A lone phenylalanine sits among the leucines, valines and polar loops of this site, on a CNH-domain-containing protein from Mycena. Computation, not experiment, supplies every structure here and decides whether a change helps, harms or maintains binding.

Target sequence: MCHASLCTGAPLLVYDVSNNNQVSTLVPALELYIPLETYSVRFLSQTRLVAAIKKGFAVQGGFEMVDLVTAETQGLLDPDDPSPLDLAHKKVKPITVFRVDTVFLVCYNKHAFYIDRRGIRPLNKVVLRWTQPAHAFALHQPYILAFCDRGVEVWNIETGEMVQKIQGPYHLLNTPESGEKVLGLSLLSGEITEIVFHEHASLNS

Starting minibinder, 82 residues: GKFLKIELLRVTDKDGNVWIFALGVKERSEEAFKLAILVTKAILKVIKSLEFKNEKNKEKAIKITENFLKYLKEEYEKVKKQ

Predicted starting complex, target first:
Amino acid sequence: MCHASLCTGAPLLVYDVSNNNQVSTLVPALELYIPLETYSVRFLSQTRLVAAIKKGFAVQGGFEMVDLVTAETQGLLDPDDPSPLDLAHKKVKPITVFRVDTVFLVCYNKHAFYIDRRGIRPLNKVVLRWTQPAHAFALHQPYILAFCDRGVEVWNIETGEMVQKIQGPYHLLNTPESGEKVLGLSLLSGEITEIVFHEHASLNS
Amino acid sequence: GKFLKIELLRVTDKDGNVWIFALGVKERSEEAFKLAILVTKAILKVIKSLEFKNEKNKEKAIKITENFLKYLKEEYEKVKKQ
């Protein structure tokens, strides 16, 4: 069900300069209005966005998938699945979601867990619990980087274990979709830093 | 937090790598504009460092980012005067 709040929020302008077969110059490819309570927005595909909403339509998640062609929305988590209740407490905020194979990894400021395409948590998958609240994430499988106020925590999404801590506050500059470079801005030095993956993450500026 | 203004910029470099940048500011405050300006300047540096197949697309990406930076600087000055 389309909710009126998605039609009256702040403007979201989307510029796609990747394909230049048309005459267009500086006109956005797409204009949308997002809810005022939205924490983040990212692409899931060319035609779908996901929005992390503070007071969303879903009881357990606050993630809404927006179809860019129809402007229709639907909740990402199944509201009838009680399994996330132990993970959802008063100060848990939805931040982003990643597609991992056939499932989604939903990321909150305090933890992340998997859901299937029906929005139900599969019990045979790990739960990742950050040691500090995170405000941004980058995925480079099998690793996820949780950007926290004092550093970046590197976790293995298959094992559910933290494999590394990177000291210092970084601001994530780009939103990689698959295998792309991860760039962070060091808030202490002001330097643009690439996080490089071998068997484990390392810094390269 | 709610967005005051947000723009998504999707570019592809000469090797086919896709880069997605979020140009945004979430609230009308000195701190939020200072951070947004710092981040937007960093994004501009990244875009300028990328090699594009089509230099017209690079110029467009730079212009979009520069326009957003101009907006941020103007709004920052207004907030400082309040």
């Amino acid at each position: 069900m389309c909710h009126a709040s998605l039609c009256t929020g702040a403007p979201l302008l989307v510029y796609d300069v990747s394909n230049n077969n048309q005459v267009s110059t500086l006109v956005p490819a797409l204009e949308l209005y997002i809810p005022l309570e939205t924490y983040s927005v990212r692409f899931l595909s060319q035609t779908r966005l996901v929005a992390a909403i503070k007071k969303g339509f879903a009881v357990q998640g606050g993630f809404e998938m927006v179809d860019l062609v129809t402007a229709e929305t639907q909740g990402l988590l199944d509201p009838d699945d009680p399994s996330p209740l132990d993970l959802a407490h008063k100060k848990v905020k939805p931040i982003t979601v990643f597609r991992v194979d056939t499932v989604f990894l939903v990321c909150y400021n305090k933890h992340a867990f998997y859901i299937d395409r029906r929005g139900i948590r599969p019990l045979n998958k790990v739960v990742l619990r950050w040691t500090q609240p995170a405000h941004a994430f980058a995925l480079h499988q099998p690793y996820i980087l949780a950007f926290c106020d004092r550093g970046v925590e590197v976790w293995n999404i298959e094992t559910g274990e933290m494999v590394q801590k990177i000291q210092g506050p970084y601001h994530l500059l780009n939103t990689p979709e698959s295998g792309e470079k991860v760039l962070g801005l060091s808030l202490l030095s002001g330097e643009i830093t690439e996080i490089v993956f071998h068997e484990h993450a390392s810094l390269n500026s | 937090g709610k967005f005051l203004k947000i723009e998504l910029l999707r570019v592809t470099d000469k090797d086919g790598n896709v880069w997605i940048f979020a140009l945004g500011v979430k609230e009308r405050s000195e701190e939020a504009f200072k951070l947004a300006i710092l981040v937007t300047k960093a994004i501009l540096k990244v875009i300028k460092s990328l090699e594009f197949k089509n230099e017209k697309n690079k110029e467009k990406a730079i212009k979009i980012t520069e326009n957003f930076l101009k907006y941020l600087k103007e709004e920052y000055e207004k907030v400082k005067k309040q």

That phenylalanine is target F43. Each round changes the binder and compares it with the reference, the best design so far.

## Round 1

Q: Tell me whether V to R at position 11 leaves predicted binding better or worse than the reference's.

A: Far worse. In the binder's first strand, V11 only grazes target V17 and S18. With arginine, no reliable complex emerges. A long, charged side chain may fit poorly where valine favors a strand.

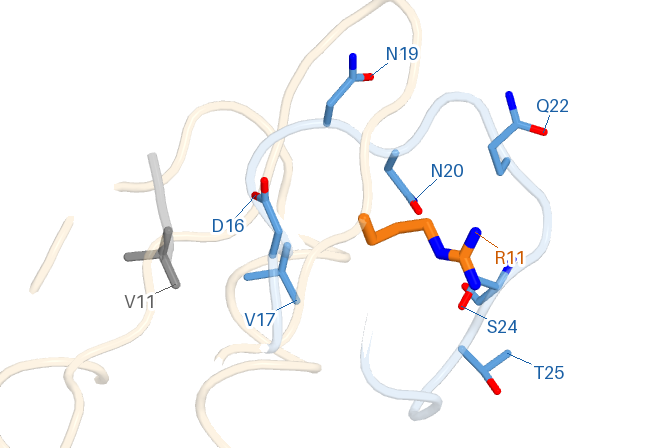
V to R at position 11, overlaid on the reference pose near target D16 and V17, with the old side chain gray, the new orange and the target blue. Here and below, any dashes link polar atoms that lie close in one sampled model; the discussion ignores those that don't recur across predictions.

## Round 2

Q: True or false: L to W at position 4 is predicted to outperform the reference.

A: False, it should underperform. Binder loop residue L4 brushes target A10, whereas tryptophan rests against target L6. The pose moves and binder I6 loses its backbone hydrogen bond to target L13, suggesting that the bulky ring disturbs strand pairing.

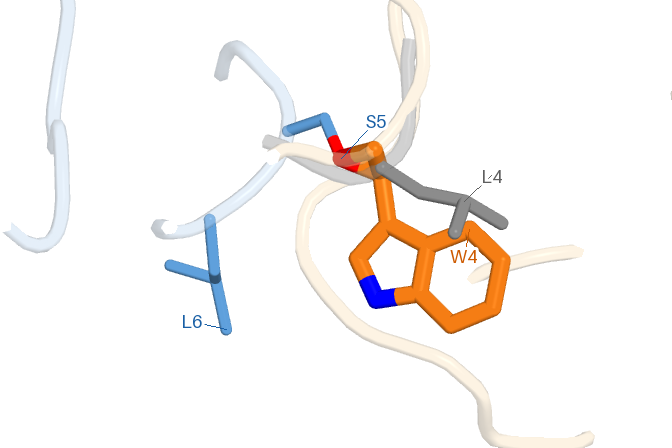
L to W at position 4, beside target S5 and L6.

## Round 3

Q: Does K to I at position 2 make a stronger predicted binder than the reference?

A: No, a much weaker one. Binder loop residue K2 lies against target L36. Isoleucine might seem a natural partner for leucine, yet the variant's placement is uncertain, and the contacts do not say why.

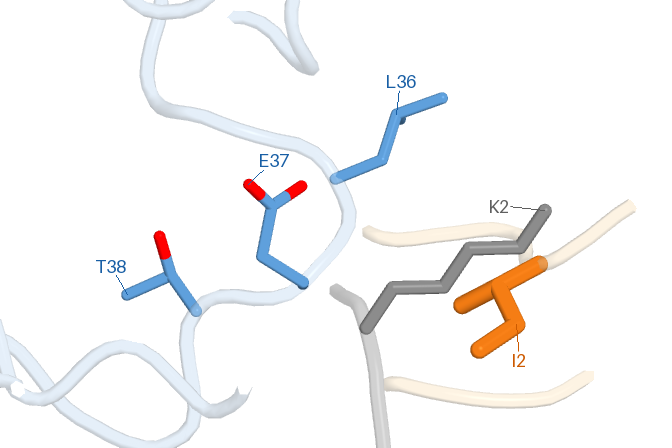
K to I at position 2, overlaid on the reference pose near target L36, E37 and T38.

## Round 4

Q: Do A to P at position 22 and I to Q at position 43 together leave predicted binding better or worse?

A: Better, and both carry forward. In the binder's second strand, A22 has no consistent partner, while proline meets target T175. In its first helix, I43 skims target L173, while glutamine packs there and hydrogen-bonds to the backbone, something isoleucine's side chain cannot do. Neither change can be credited alone.

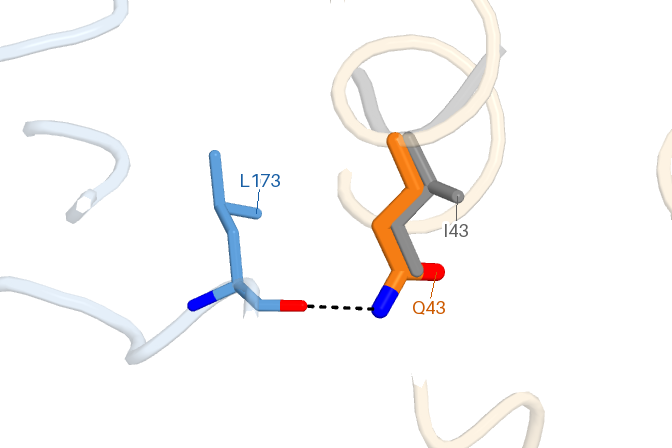
I to Q at position 43, beside target L173.

## Round 5

Q: True or false: A to L at position 61 should outperform the new reference.

A: False, it is predicted to underperform. At this spot in the binder's second helix, both residues make only glancing contact with target V17. The added bulk gains nothing visible, and the loss remains unexplained.

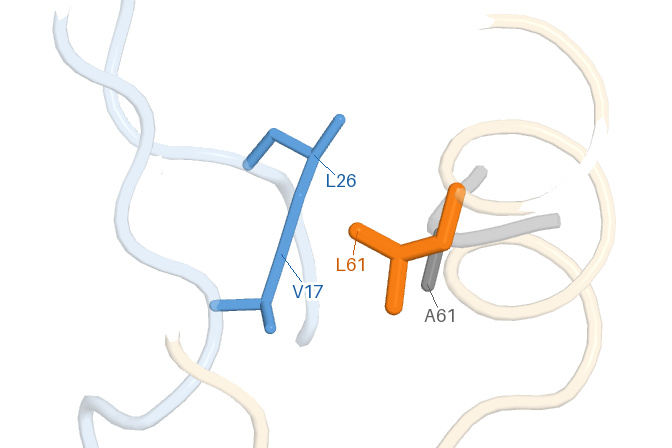
A to L at position 61, near target V17 and L26.

## Round 6

Q: Is F to M at position 21 expected to strengthen binding?

A: No, it is expected to weaken it greatly. Both side chains reach from the binder's second strand to target N174, so the contacts offer no explanation. Perhaps a rigid ring supports the strand better than flexible methionine.

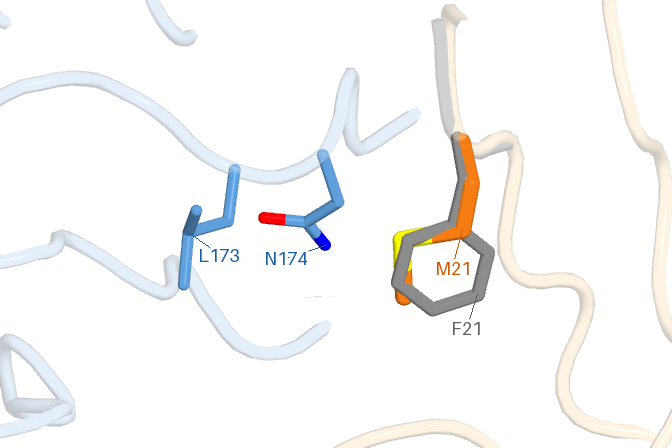
F to M at position 21, beside target L173 and N174.

## Round 7

Q: Tell me whether K to P at position 45 makes modelled binding better or worse.

A: Far worse. K45, in the binder's first helix, leans on target I192, and proline loses that contact. Lacking a backbone NH, proline probably also disrupts the helix.

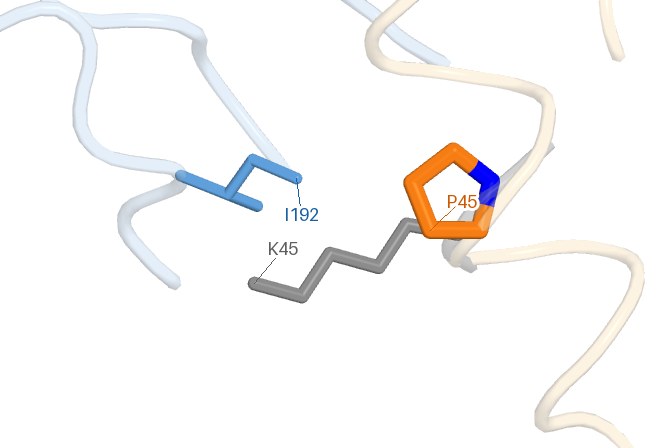
K to P at position 45, near target I192.

## Round 8

Q: True or false: L to A at position 8 would beat the reference in predicted binding.

A: False, it would fall behind. In the binder's first strand, L8 packs against target V14 and V41 and forms backbone hydrogen bonds with target L13 and Y15. Alanine keeps only the Y15 bond, and binder R10 and I20 lose target F43. A methyl group seems too small for this hydrophobic patch.

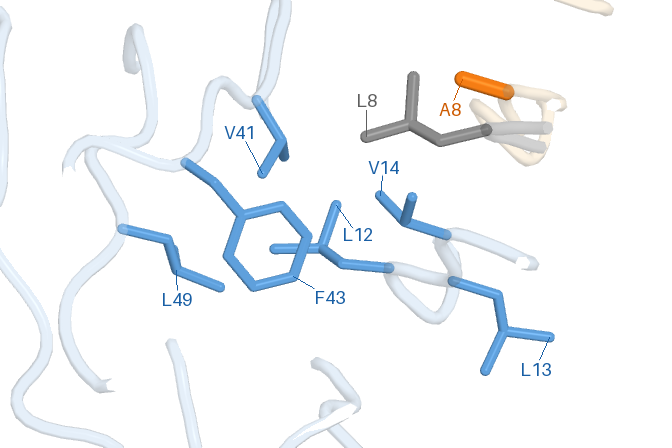
L to A at position 8, among target V14, V41 and F43.

## Round 9

Q: Does L to S at position 8 give a stronger predicted binder?

A: No, weaker. Serine gives up leucine's packing and both backbone bonds, merely brushing target L13, V14 and Y15 as the binder shifts. Small and polar, it likely leaves the patch unfilled too.

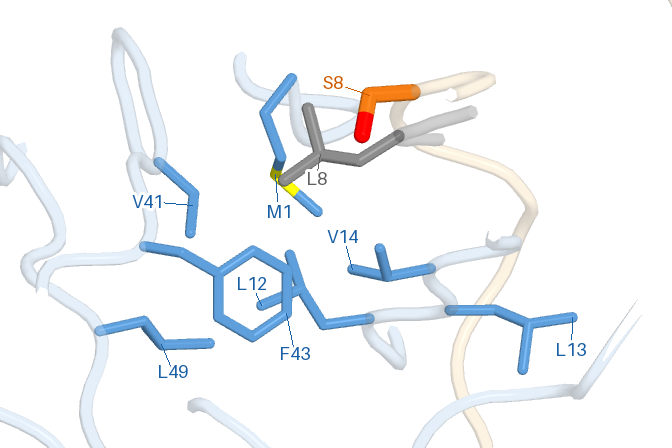
L to S at position 8, among target L13, V14 and F43.

## Round 10

Q: Tell me whether V to R at position 11, applied to the current reference, is better or worse for predicted binding.

A: Far worse. Binder V11 only skims target V17, yet arginine again leaves no trustworthy pose. A light contact does not guarantee freedom to substitute.

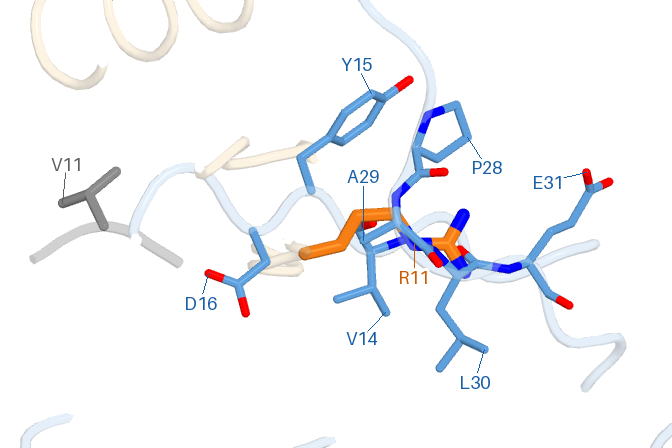
V to R at position 11, overlaid on the reference pose near target Y15, D16 and E31.

## Round 11

Q: True or false: A to W at position 42 is expected to outperform the reference.

A: False, it should do far worse. A42, in the binder's first helix, nestles among target L173, L185 and I192. Tryptophan yields no dependable complex, probably because the space is too tight.

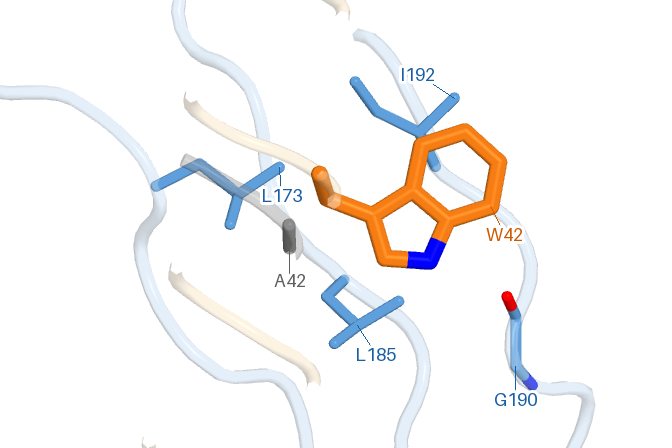
A to W at position 42, among target L173, L185 and I192.

## Round 12

Q: Is the variant with L to G at position 8 a stronger predicted binder?

A: No, weaker. Glycine keeps the backbone bond to target Y15 but has no side chain to offer target V14 and V41. The pose slips, and new hydrogen bonds from binder R10 and T12 to target S18 apparently cannot compensate.

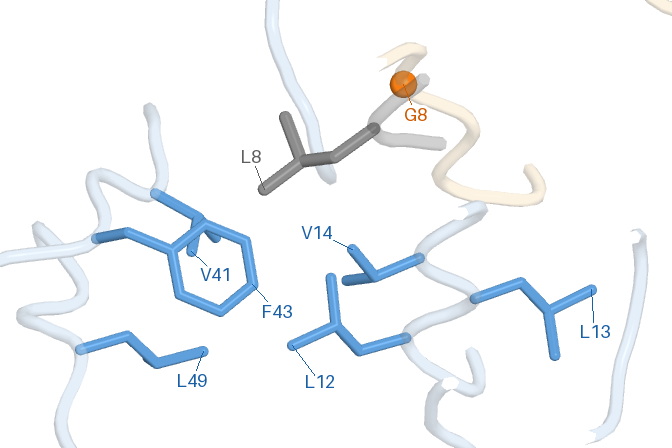
L to G at position 8, among target V14, V41 and F43.

## Round 13

Q: Does N to G at position 57 leave predicted binding better or worse?

A: Neither; it looks about equal, so the reference stays. N57, in the binder's second helix, rests on target V17, which glycine hardly reaches. That packing seems dispensable.

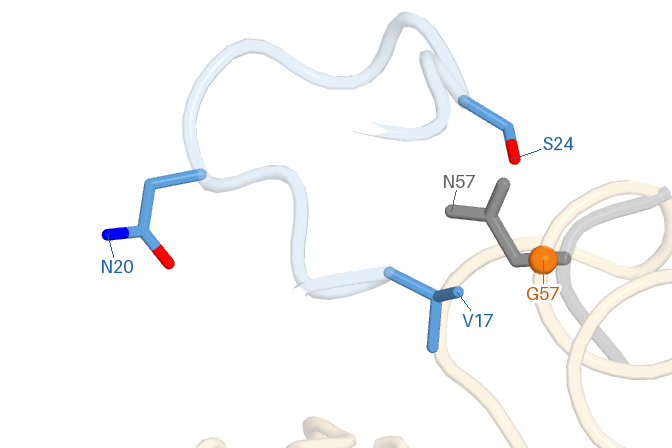
N to G at position 57, near target V17, N20 and S24.

## Round 14

Q: True or false: A to E at position 42 should bind better than the reference.

A: False, the prediction is far worse, with no credible pose. Glutamate would bring both bulk and charge to where alanine meets hydrophobic target L173, L185 and I192. As with tryptophan, crowding is a plausible cause.

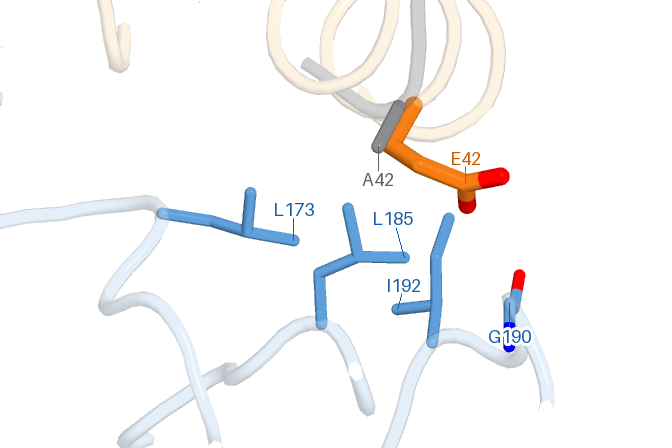
A to E at position 42, overlaid on the reference pose among target L173, L185 and I192.

## Round 15

Q: Do L to M at position 9 and L to W at position 35 together make a stronger predicted binder?

A: No, weaker. In the binder's first strand, methionine packs against target V17, which L9 only grazes. In its first helix, tryptophan keeps L35's contact with target L187 but loses target H171. That loss may matter, though the two effects cannot be separated.

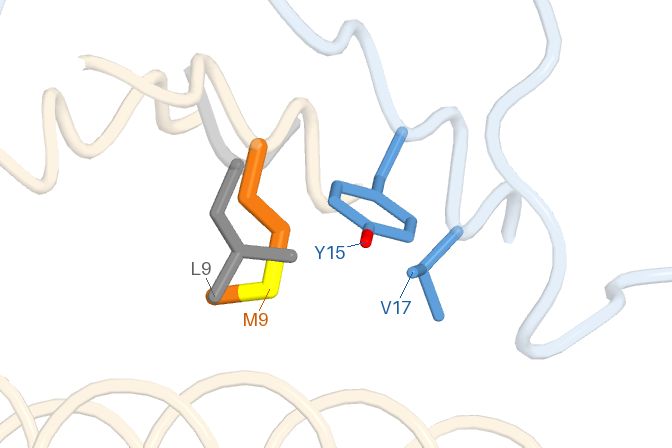
L to M at position 9, near target Y15 and V17.

## Round 16

Q: Tell me whether L to F at position 38 makes computed binding better or worse.

A: Neither; it is about level, and leucine stays. From the binder's first helix, L38 meets target L185, and phenylalanine adds target L187 and G190. There seems to be room for a ring, but no reward.

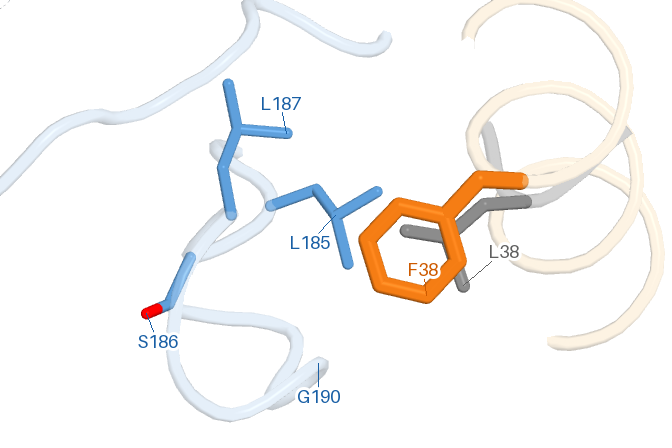
L to F at position 38, beside target L185, L187 and G190.

## Round 17

Q: True or false: E to H at position 7 is predicted to outperform the reference.

A: True, and it carries forward. Both residues sit in the binder's first strand against target L13 and Y15, and binder T12 regains a hydrogen bond to target S18. A largely neutral ring may suit leucine and tyrosine better than a carboxylate does.

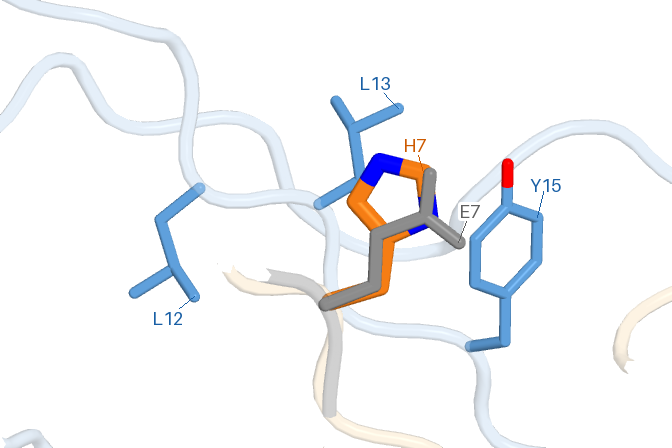
E to H at position 7, beside target L13 and Y15.

## Round 18

Q: Do L to N at position 8 and A to E at position 61 together give a stronger predicted binder?

A: No, a much weaker one. Asparagine loses leucine's backbone bonds and its packing with target L12 and F43, hardly touching target V41. Glutamate loses alanine's faint contact with target V17. The pose moves, and binder R10's backbone bond to target Y15 breaks. This fits the other results at position 8, but either change could contribute.

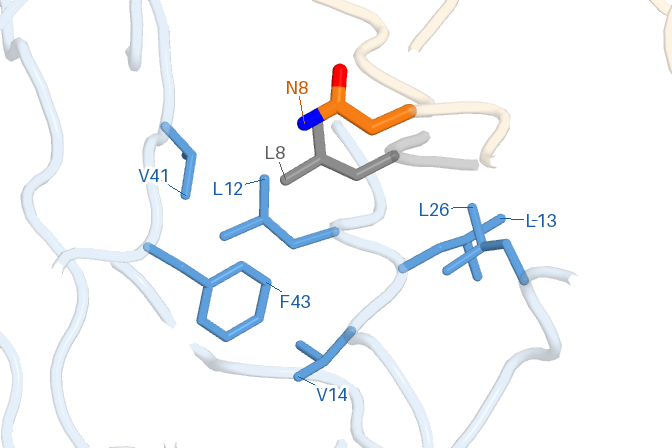
L to N at position 8, among target L12, V41 and F43.

## What this target wants

The best design carries E to H at position 7, A to P at position 22 and I to Q at position 43. Its modelled interface is confident, and its predicted binding is far better than the start's.

Final sequence: GKFLKIHLLRVTDKDGNVWIFPLGVKERSEEAFKLAILVTKAQLKVIKSLEFKNEKNKEKAIKITENFLKYLKEEYEKVKKQ

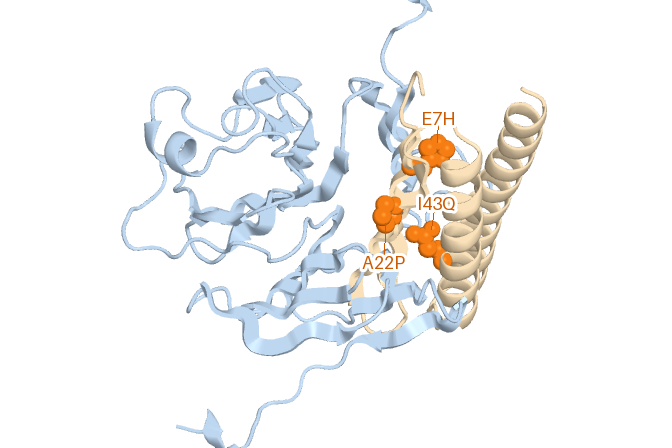
The final complex, with the target pale blue, the binder pale orange and the side chains that differ from the start as orange spheres.

The predictions favor a binder strand that pairs with target L13, Y15 and V17 through the backbones of binder L8 and R10, with R10 also forming a salt bridge to target D16. They favor a substantial hydrophobic side chain at position 8, facing target V41 and F43, and histidine over glutamate at position 7.

Across target L173, L185 and I192, they favor an intact binder helix with small A42 and with K45 lying against the surface. Binder F21 is preferred beside target N174, and P22 and Q43 are supported as a pair. Positions 38 and 57 each tolerate the one alternative tried.

In the binder, the predictions argue against shrinking L8, putting bulk or charge at 42, and placing proline at 45, arginine at 11, methionine at 21 or isoleucine at 2. They also disfavor tryptophan at 4, leucine at 61, and methionine at 9 combined with tryptophan at 35.